# Mutational analysis of a minibinder designed against glutaredoxin

The target was a glutaredoxin from Gammaproteobacteria.

Target sequence: MNSKTLLLYSGDGCHLCDQAKDIVFQVLPADWRLEEISIRGVPELEARYGVRIPVIAIAGGEEKGWPFTAGQVRKMVGMSEA

Starting binder sequence: SAAYEYGYYLQYIMKKALEMREEDPEGAREYLLKKAREKAEELGLEVSEEMLEELVEDLDDINPEDYPPPPEQ

In silico complex, binder last:
């Protein structure tokens, strides 16, 4: 159930994160899930992602920080599937 | 917060750079980097060279037809 998961690193009150979700859902395949992860209160995540949010990522794979397009998301997911 | 303001700004300057790219690709790249660095300094943010390189790569790779409009506020 979790083999095809796109991660979204977000923060509180992040309007750009809402836009990022809209972009992702334009192209996310039906057998994929989006899992949103808040970086707030997690120092390691804030240090890594704080300036870059929203950040999409594949576990053990690529990361892409804002801004990004539907085409870039599609490419990232497509390369992960082969 | 300053990071969210920066994210909105990057989206804005990328749209402008994409509009410039067809007539002046080198100028579009210089505009993007200049504005990204200036805004980071204004907001007191530390941005990495990797982040700036990603923006330049995006300028080369993005199809303008795929670029979303600025967020509504």
């Amino acid at each position: 159930m979790n083999s095809k998961t796109l991660l979204l690193y977000s923060g509180d009150g992040c309007h750009l994160c809402d836009q990022a979700k809209d972009i992702v859902f334009q192209v996310l395949p039906a057998d994929w899930r989006l899992e949103e992860i808040s970086i707030r209160g997690v120092p390691e995540l804030e240090a890594r992602y704080g300036v870059r949010i929203p950040v999409i990522a594949i576990a053990g794979g690529e990361e892409k920080g804002w801004p990004f397009t539907a085409g870039q998301v599609r490419k990232m997911v497509g390369m992960s599937e082969a | 917060s300053a990071a969210y303001e920066y994210g909105y700004y990057l989206q804005y300057i990328m749209k402008k750079a994409l509009e410039m790219r067809e007539e002046d690709p080198e100028g579009a790249r210089e505009y993007l980097l200049k504005k990204a660095r200036e805004k980071a300094e204004e907001l007191g943010l530390e941005v990495s060279e990797e982040m700036l390189e990603e923006l330049v790569e995006d300028l080369d790779d993005i199809n303008p037809e795929d670029y979303p409009p600025p967020p509504e506020q």

All structures and binding outcomes reported here were computed, and none was measured.

1. With M51N engineered into the binder, the target was predicted to find it an essentially unchanged partner. In helix 3, methionine had packed against target V51 and R52, whereas the shorter, polar asparagine reached only R52. The lost hydrophobic contact apparently mattered little. The starting design remained the incumbent, the best design so far.

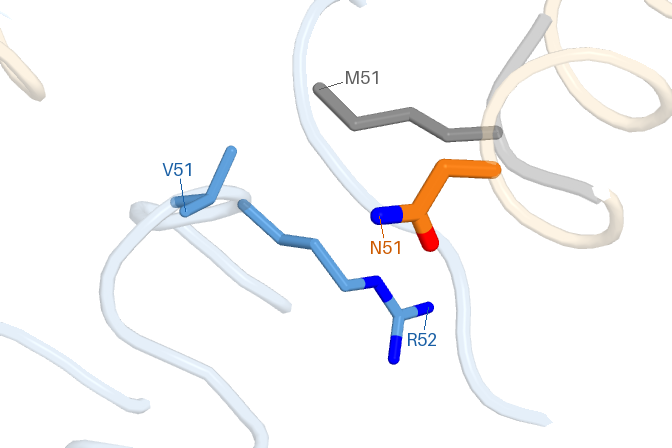
M51N beside target V51 and R52, with the old side chain gray, the new one orange and target residues blue, as in all close-ups. Only one of the repeated predictions is pictured each time, with dashes for its possible hydrogen bonds; some don't hold up in repeat predictions, and the text doesn't count them.

2. After G7K+D66Y, the complex was predicted to form far less readily. Binder G7, in helix 1, had hydrogen-bonded through its backbone to target W66, while loop residue D66 only grazed target T69. The variant could not be placed reliably. A lysine may not fit where the helix approaches so closely, although the tyrosine could also have contributed.

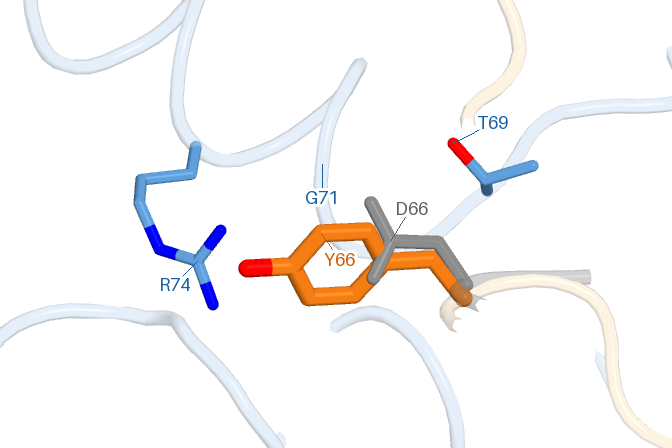
D66Y, laid onto the earlier design's pose, with target T69, G71 and R74.

3. The modelled effect of L10H+E72D was to weaken binding. Binder L10, in helix 1, had lightly touched target W66 and P67, and loop residue E72 had no stable contact. No dependable pose emerged, and such sparse original contacts did not explain the decline.

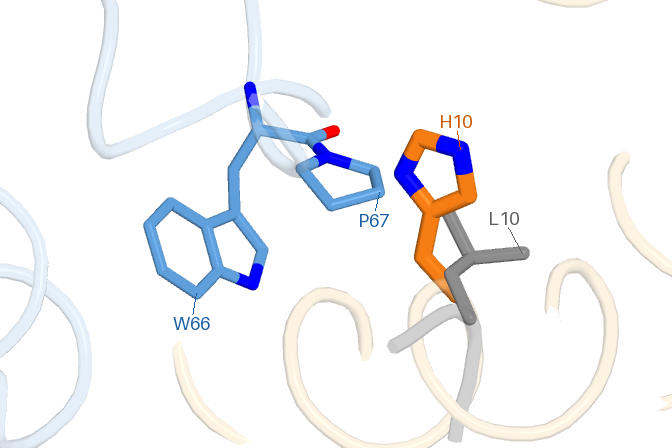
L10H with target W66 and P67.

4. Bearing V47M+E54L, the binder was expected to bind less strongly. Loop residue V47 had only brushed target V51, but E54 in helix 3 had packed against target K64, formed a salt bridge with it and hydrogen-bonded to the backbone of target G65. Leucine can make neither polar interaction, a possible cost, though the pose was uncertain and the mutations were not separated.

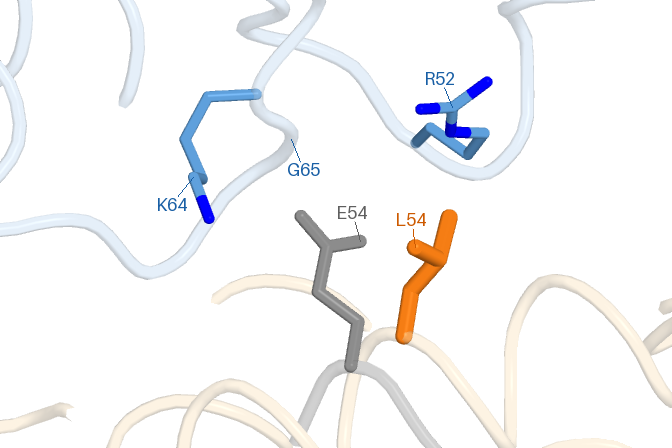
E54L with target R52, K64 and G65.

5. For Y4L+L10F, predicted binding went down. Binder Y4, in helix 1, had rested on target G11, D12, C14 and I53 and hydrogen-bonded to the D12 backbone. Leucine lacks both the ring and the hydroxyl, while phenylalanine adds bulk at position 10. Either change could have been responsible, as the new contacts could not be established.

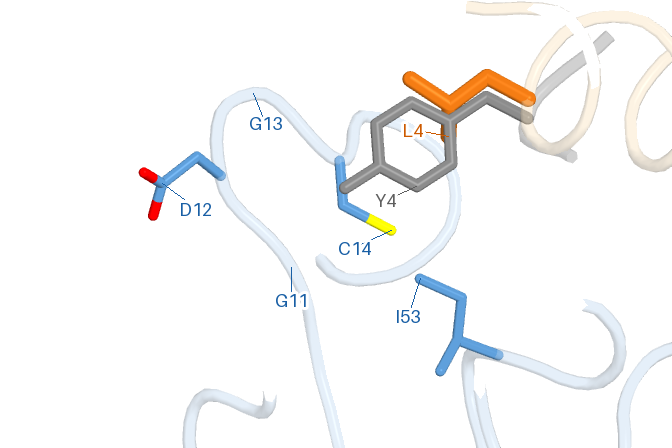
Y4L, laid onto the earlier design's pose, with target G11, D12, G13, C14 and I53.

6. The computed outlook for L10E+P69L was strongly negative, with no trustworthy pose. Glutamate brought a charge to a position bordering the largely nonpolar target W66 and P67. Binder P69 had hydrogen-bonded through its backbone to target Q19, and replacing this rigid residue may have loosened the C-terminal loop.

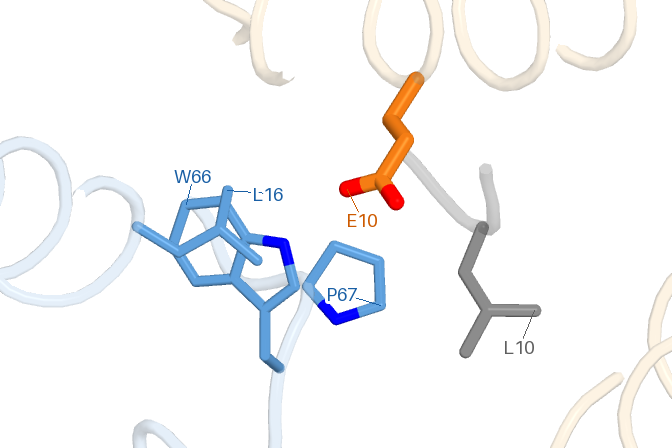
L10E, laid onto the earlier design's pose, with target L16, W66 and P67.

7. With G7I+P71H introduced, the target was predicted to find the binder a looser partner. Isoleucine put a branched side chain where the glycine backbone had met target W66, and histidine replaced a loop proline that had lain against target L16 and Q19. Crowding and lost packing were both plausible, but the binding mode was unresolved.

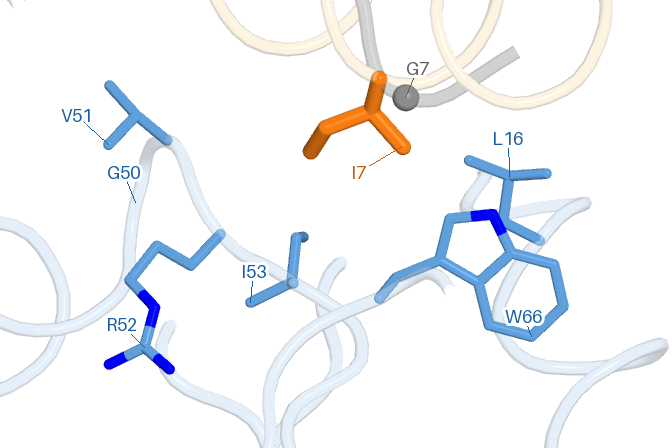
G7I with target L16, G50, V51, R52, I53 and W66.

8. Following G7R+P71H, the complex was expected to form less readily. Again no pose was dependable. Flexible, charged arginine fared like hydrophobic isoleucine, which suggested a lack of room at binder position 7, although the shared P71H could equally have explained both results.

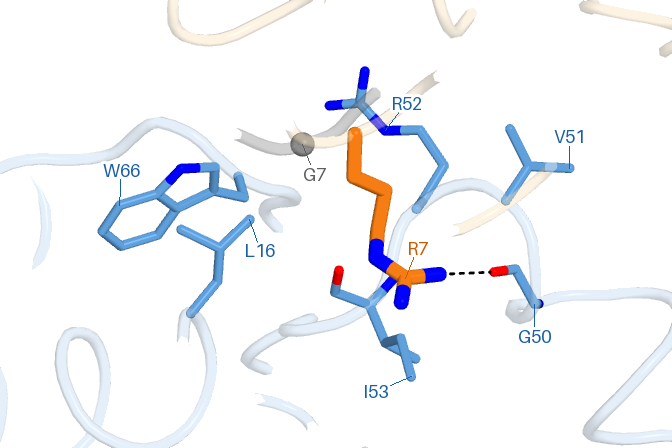
G7R with target L16, G50, V51, R52, I53 and W66.

9. The predicted effect of E57K+L59I was to leave binding about as it was. Neither helix 3 position held a steady target contact before or after, which probably explained why even a charge reversal was tolerated. Elsewhere, binder L45 gained packing on target V51, while the hydrogen bonds from binder Q11 to target W66 and binder P69 to target Q19 disappeared. The incumbent was retained.

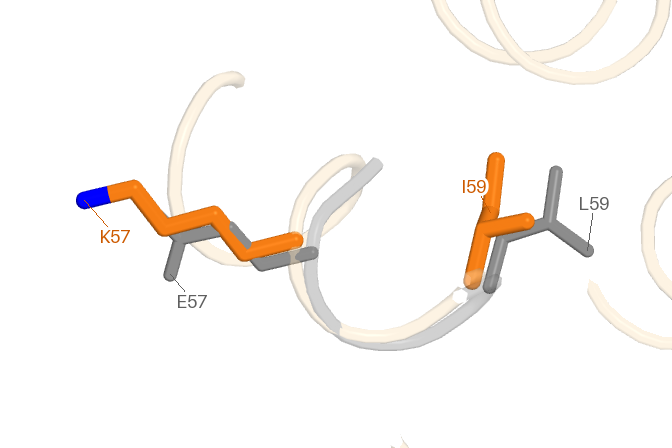
E57K+L59I, with no target residue close enough to be drawn.

10. Carrying A3S+G7Y, the binder was modelled as binding far less strongly and could not be positioned with confidence. Binder A3, in helix 1, had only skimmed target G50 and V51, so the large ring at position 7 was the likelier cause. Every replacement of G7 had accompanied a decline, though always alongside another mutation.

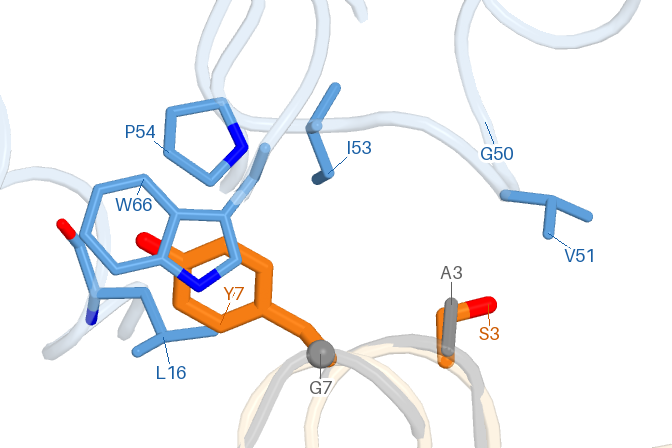
A3S+G7Y, laid onto the earlier design's pose, with target L16, G50, V51, I53, P54 and W66.

11. For A3Y+E54D, computed binding stayed roughly level. The new tyrosine packed against target G50, V51 and I53, and binder Y4 gained a hydrogen bond to the target G11 backbone. The shorter aspartate, however, kept none of the glutamate's contacts with target K64 and G65, and the hydrogen bonds of binder Q11 and P69 were lost. Gains and losses may have cancelled, and the incumbent stood.

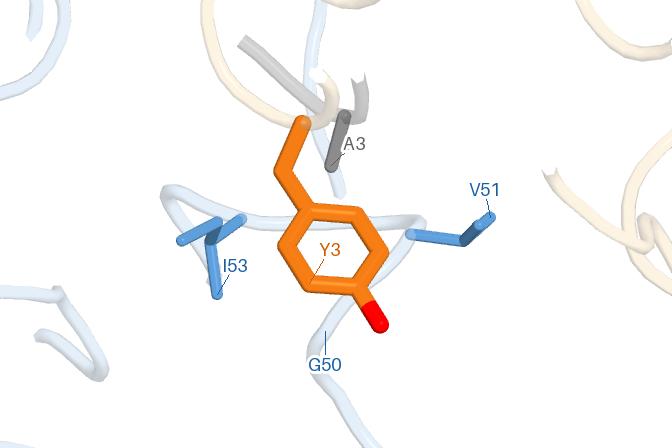
A3Y with target G50, V51 and I53.

12. The predicted outlook for A3Y+D66E was positive, and this variant became the incumbent. Binder Y3 again covered target G50 and V51, this time with E54 intact. The longer acid at position 66 lightly touched target G71 as well as T69, while binder Q11 lost its hydrogen bond to target W66. The added aromatic packing seemed the more likely source of improvement, although it was not isolated.

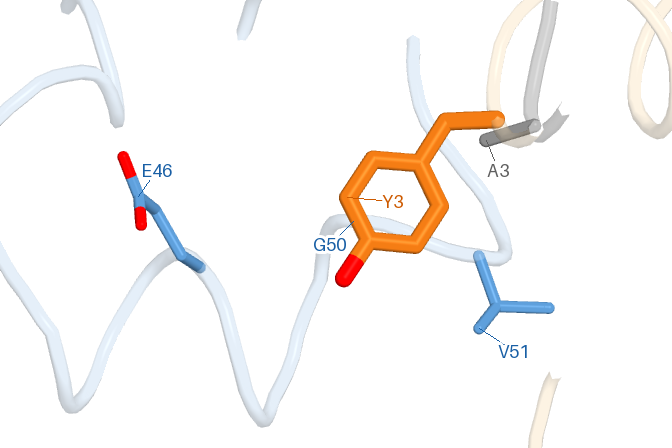
A3Y with target E46, G50 and V51.

13. With M51N+Y67F built into the new incumbent, the target was predicted to find it a tighter partner, and both mutations were carried forward. Binder N51 only brushed target V51 and R52, while F67 packed on target P67 as the tyrosine had. Binder Q11 regained its hydrogen bond to target W66, and binder V47 settled against target V51. Because M51N alone had been neutral, removing a hydroxyl beside the nonpolar proline may have helped, but that earlier test used a different background.

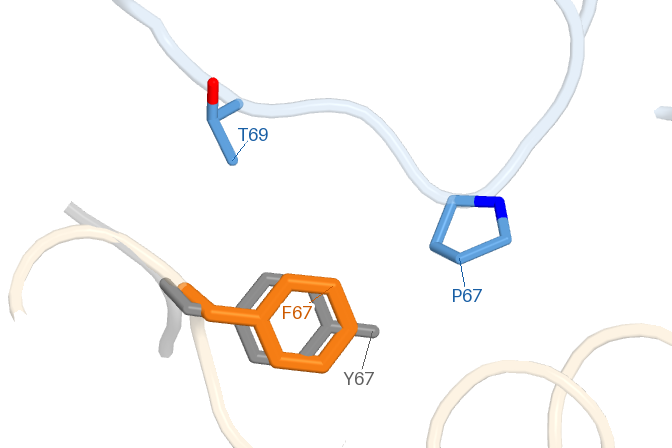
Y67F with target P67 and T69.

14. After Y8W, the complex was predicted to form far more readily, and the variant took over as incumbent. Both aromatic residues packed from helix 1 onto target L16, and binder Y3 now also reached target I39. The gain belonged to this single mutation. The broader indole probably covered the leucine more fully, although the nearly unchanged contacts did not account for so large an effect.

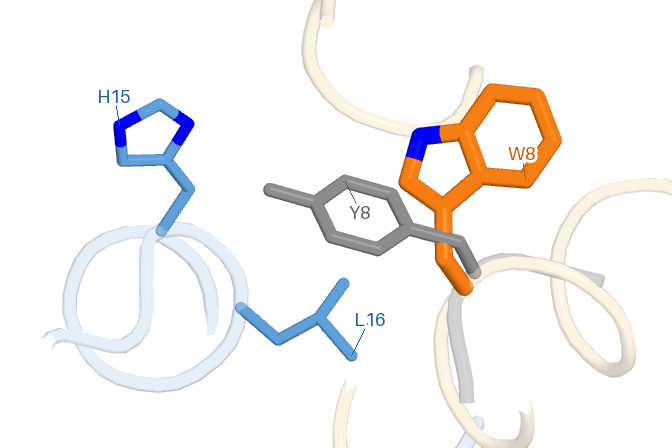
Y8W with target H15 and L16.

15. The computed effect of L45W+I62S was to weaken binding greatly. In the binder's loops, W45 reached target R52 as well as V51, but S62 only grazed target Q72, where isoleucine had packed on both T69 and Q72. Binder Y4, L10 and F67 gained packing on target G13, P67 and T69, respectively, while binder Y3, M14 and V47 lost it on target I39, P67 and V51. Added bulk at one site or lost hydrophobic surface at the other may have shifted the fit.

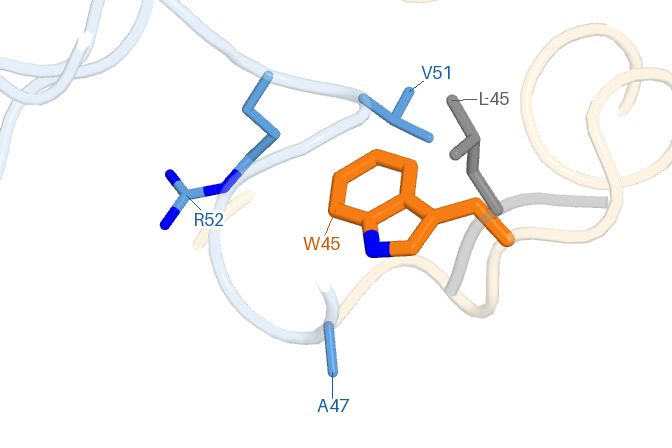
L45W, with the old binder laid onto the new pose, beside target A47, V51 and R52.

16. Bearing L55E, the binder was expected to bind far less strongly. The helix 3 leucine had only just touched target P67, and glutamate lightly touched both W66 and P67. Binder G7 lost its hydrogen bond to target W66, and binder Y3 and Y4 lost packing on target I39 and C14. New packing of binder L10 on target P67 and binder N51 on target R52 did not compensate. A charge beside this nonpolar patch probably disturbed the seating of helix 1.

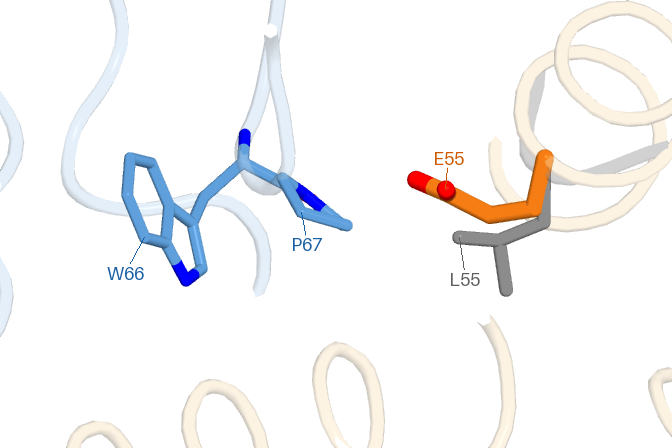
L55E with target W66 and P67.

17. For Y4H+L10F, modelled binding went down sharply, and no reliable pose was found. In the incumbent, binder Y4 packed on target C14 and L16, while L10 lay at the edge of target V51, W66 and P67. The smaller, more polar histidine may have covered its site poorly. Both Y4 replacements, however, came with L10F, so their own effects remained unknown.

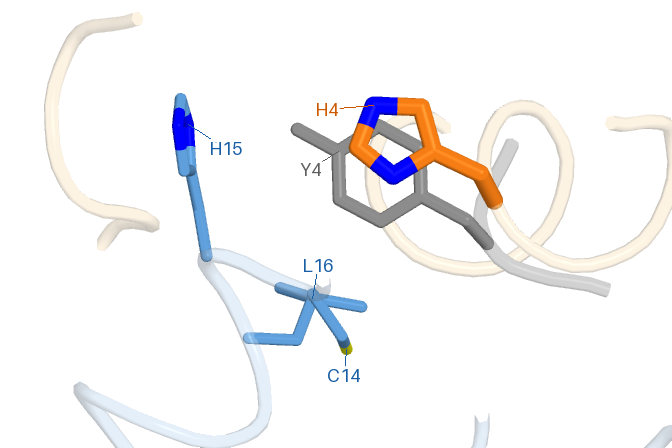
Y4H, laid onto the earlier design's pose, with target C14, H15 and L16.

18. The predicted outlook for Q11N was strongly negative. From helix 1, glutamine had hydrogen-bonded to target Q19 and W66 and packed on target W66 and P67, whereas asparagine kept only the W66 packing. Binder P71 gained contact with target Q19, but binder P68 lost it, and binder Y3 left target I39. The same amide, one methylene shorter, apparently could not reach its partners.

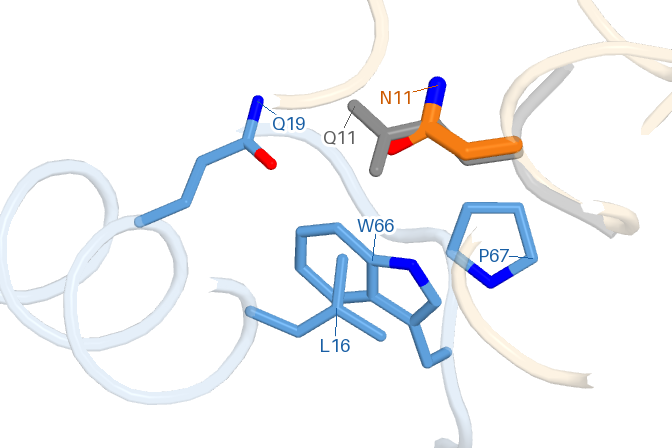
Q11N with target L16, Q19, W66 and P67.

The best design overall was variant 14, which carried A3Y+Y8W+M51N+D66E+Y67F. It had a confidently modelled interface and was predicted to bind far better than the starting design.

Final binder sequence: SAYYEYGWYLQYIMKKALEMREEDPEGAREYLLKKAREKAEELGLEVSEENLEELVEDLDDINPEEFPPPPEQ

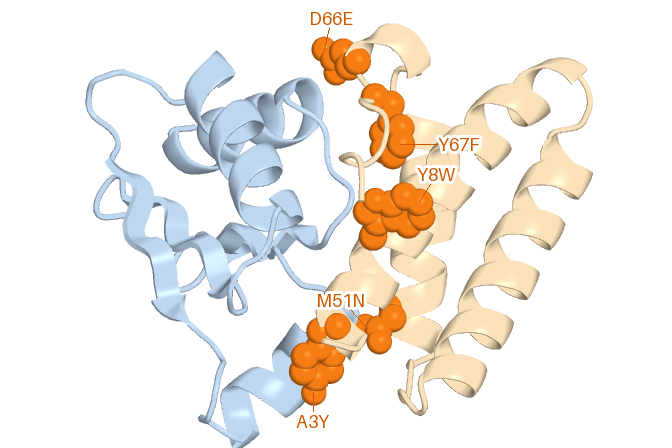
The whole final complex, with the target pale blue, the binder pale orange and side chains that differ from the start shown as orange spheres.

The predictions favored an interface built around helix 1. They preferred aromatic residues at binder position 3, against target I39, G50, V51 and I53, and position 8, where tryptophan on target L16 gave the clearest gain. Binder Y4 lay on target C14 and L16, and binder Y6, L45 and V47 met target V51. Position 11 called for glutamine's full reach to target Q19 and W66, while glycine at position 7 probably allowed the backbone to approach W66.

Beyond this helix, the favored design kept acids at binder positions 54 and 58 facing target K64, with glutamate providing the reach at 54. Hydrophobic binder residues M14 and F67 covered target P67, binder I62 packed on target T69 and Q72, and binder E66 hydrogen-bonded to target T69 and G71. The binder's C-terminal prolines lay along target H15, L16 and Q19, while positions 51, 57 and 59 tolerated the changes tried.

The predictions most clearly disfavored shortening binder Q11 or placing an acid at position 55, beside target W66 and P67. On the weaker evidence of paired mutations, they also argued against enlarging binder G7, combining a bulkier residue 45 with a small polar residue 62, and replacing binder Y4, L10, E54, P69 or P71.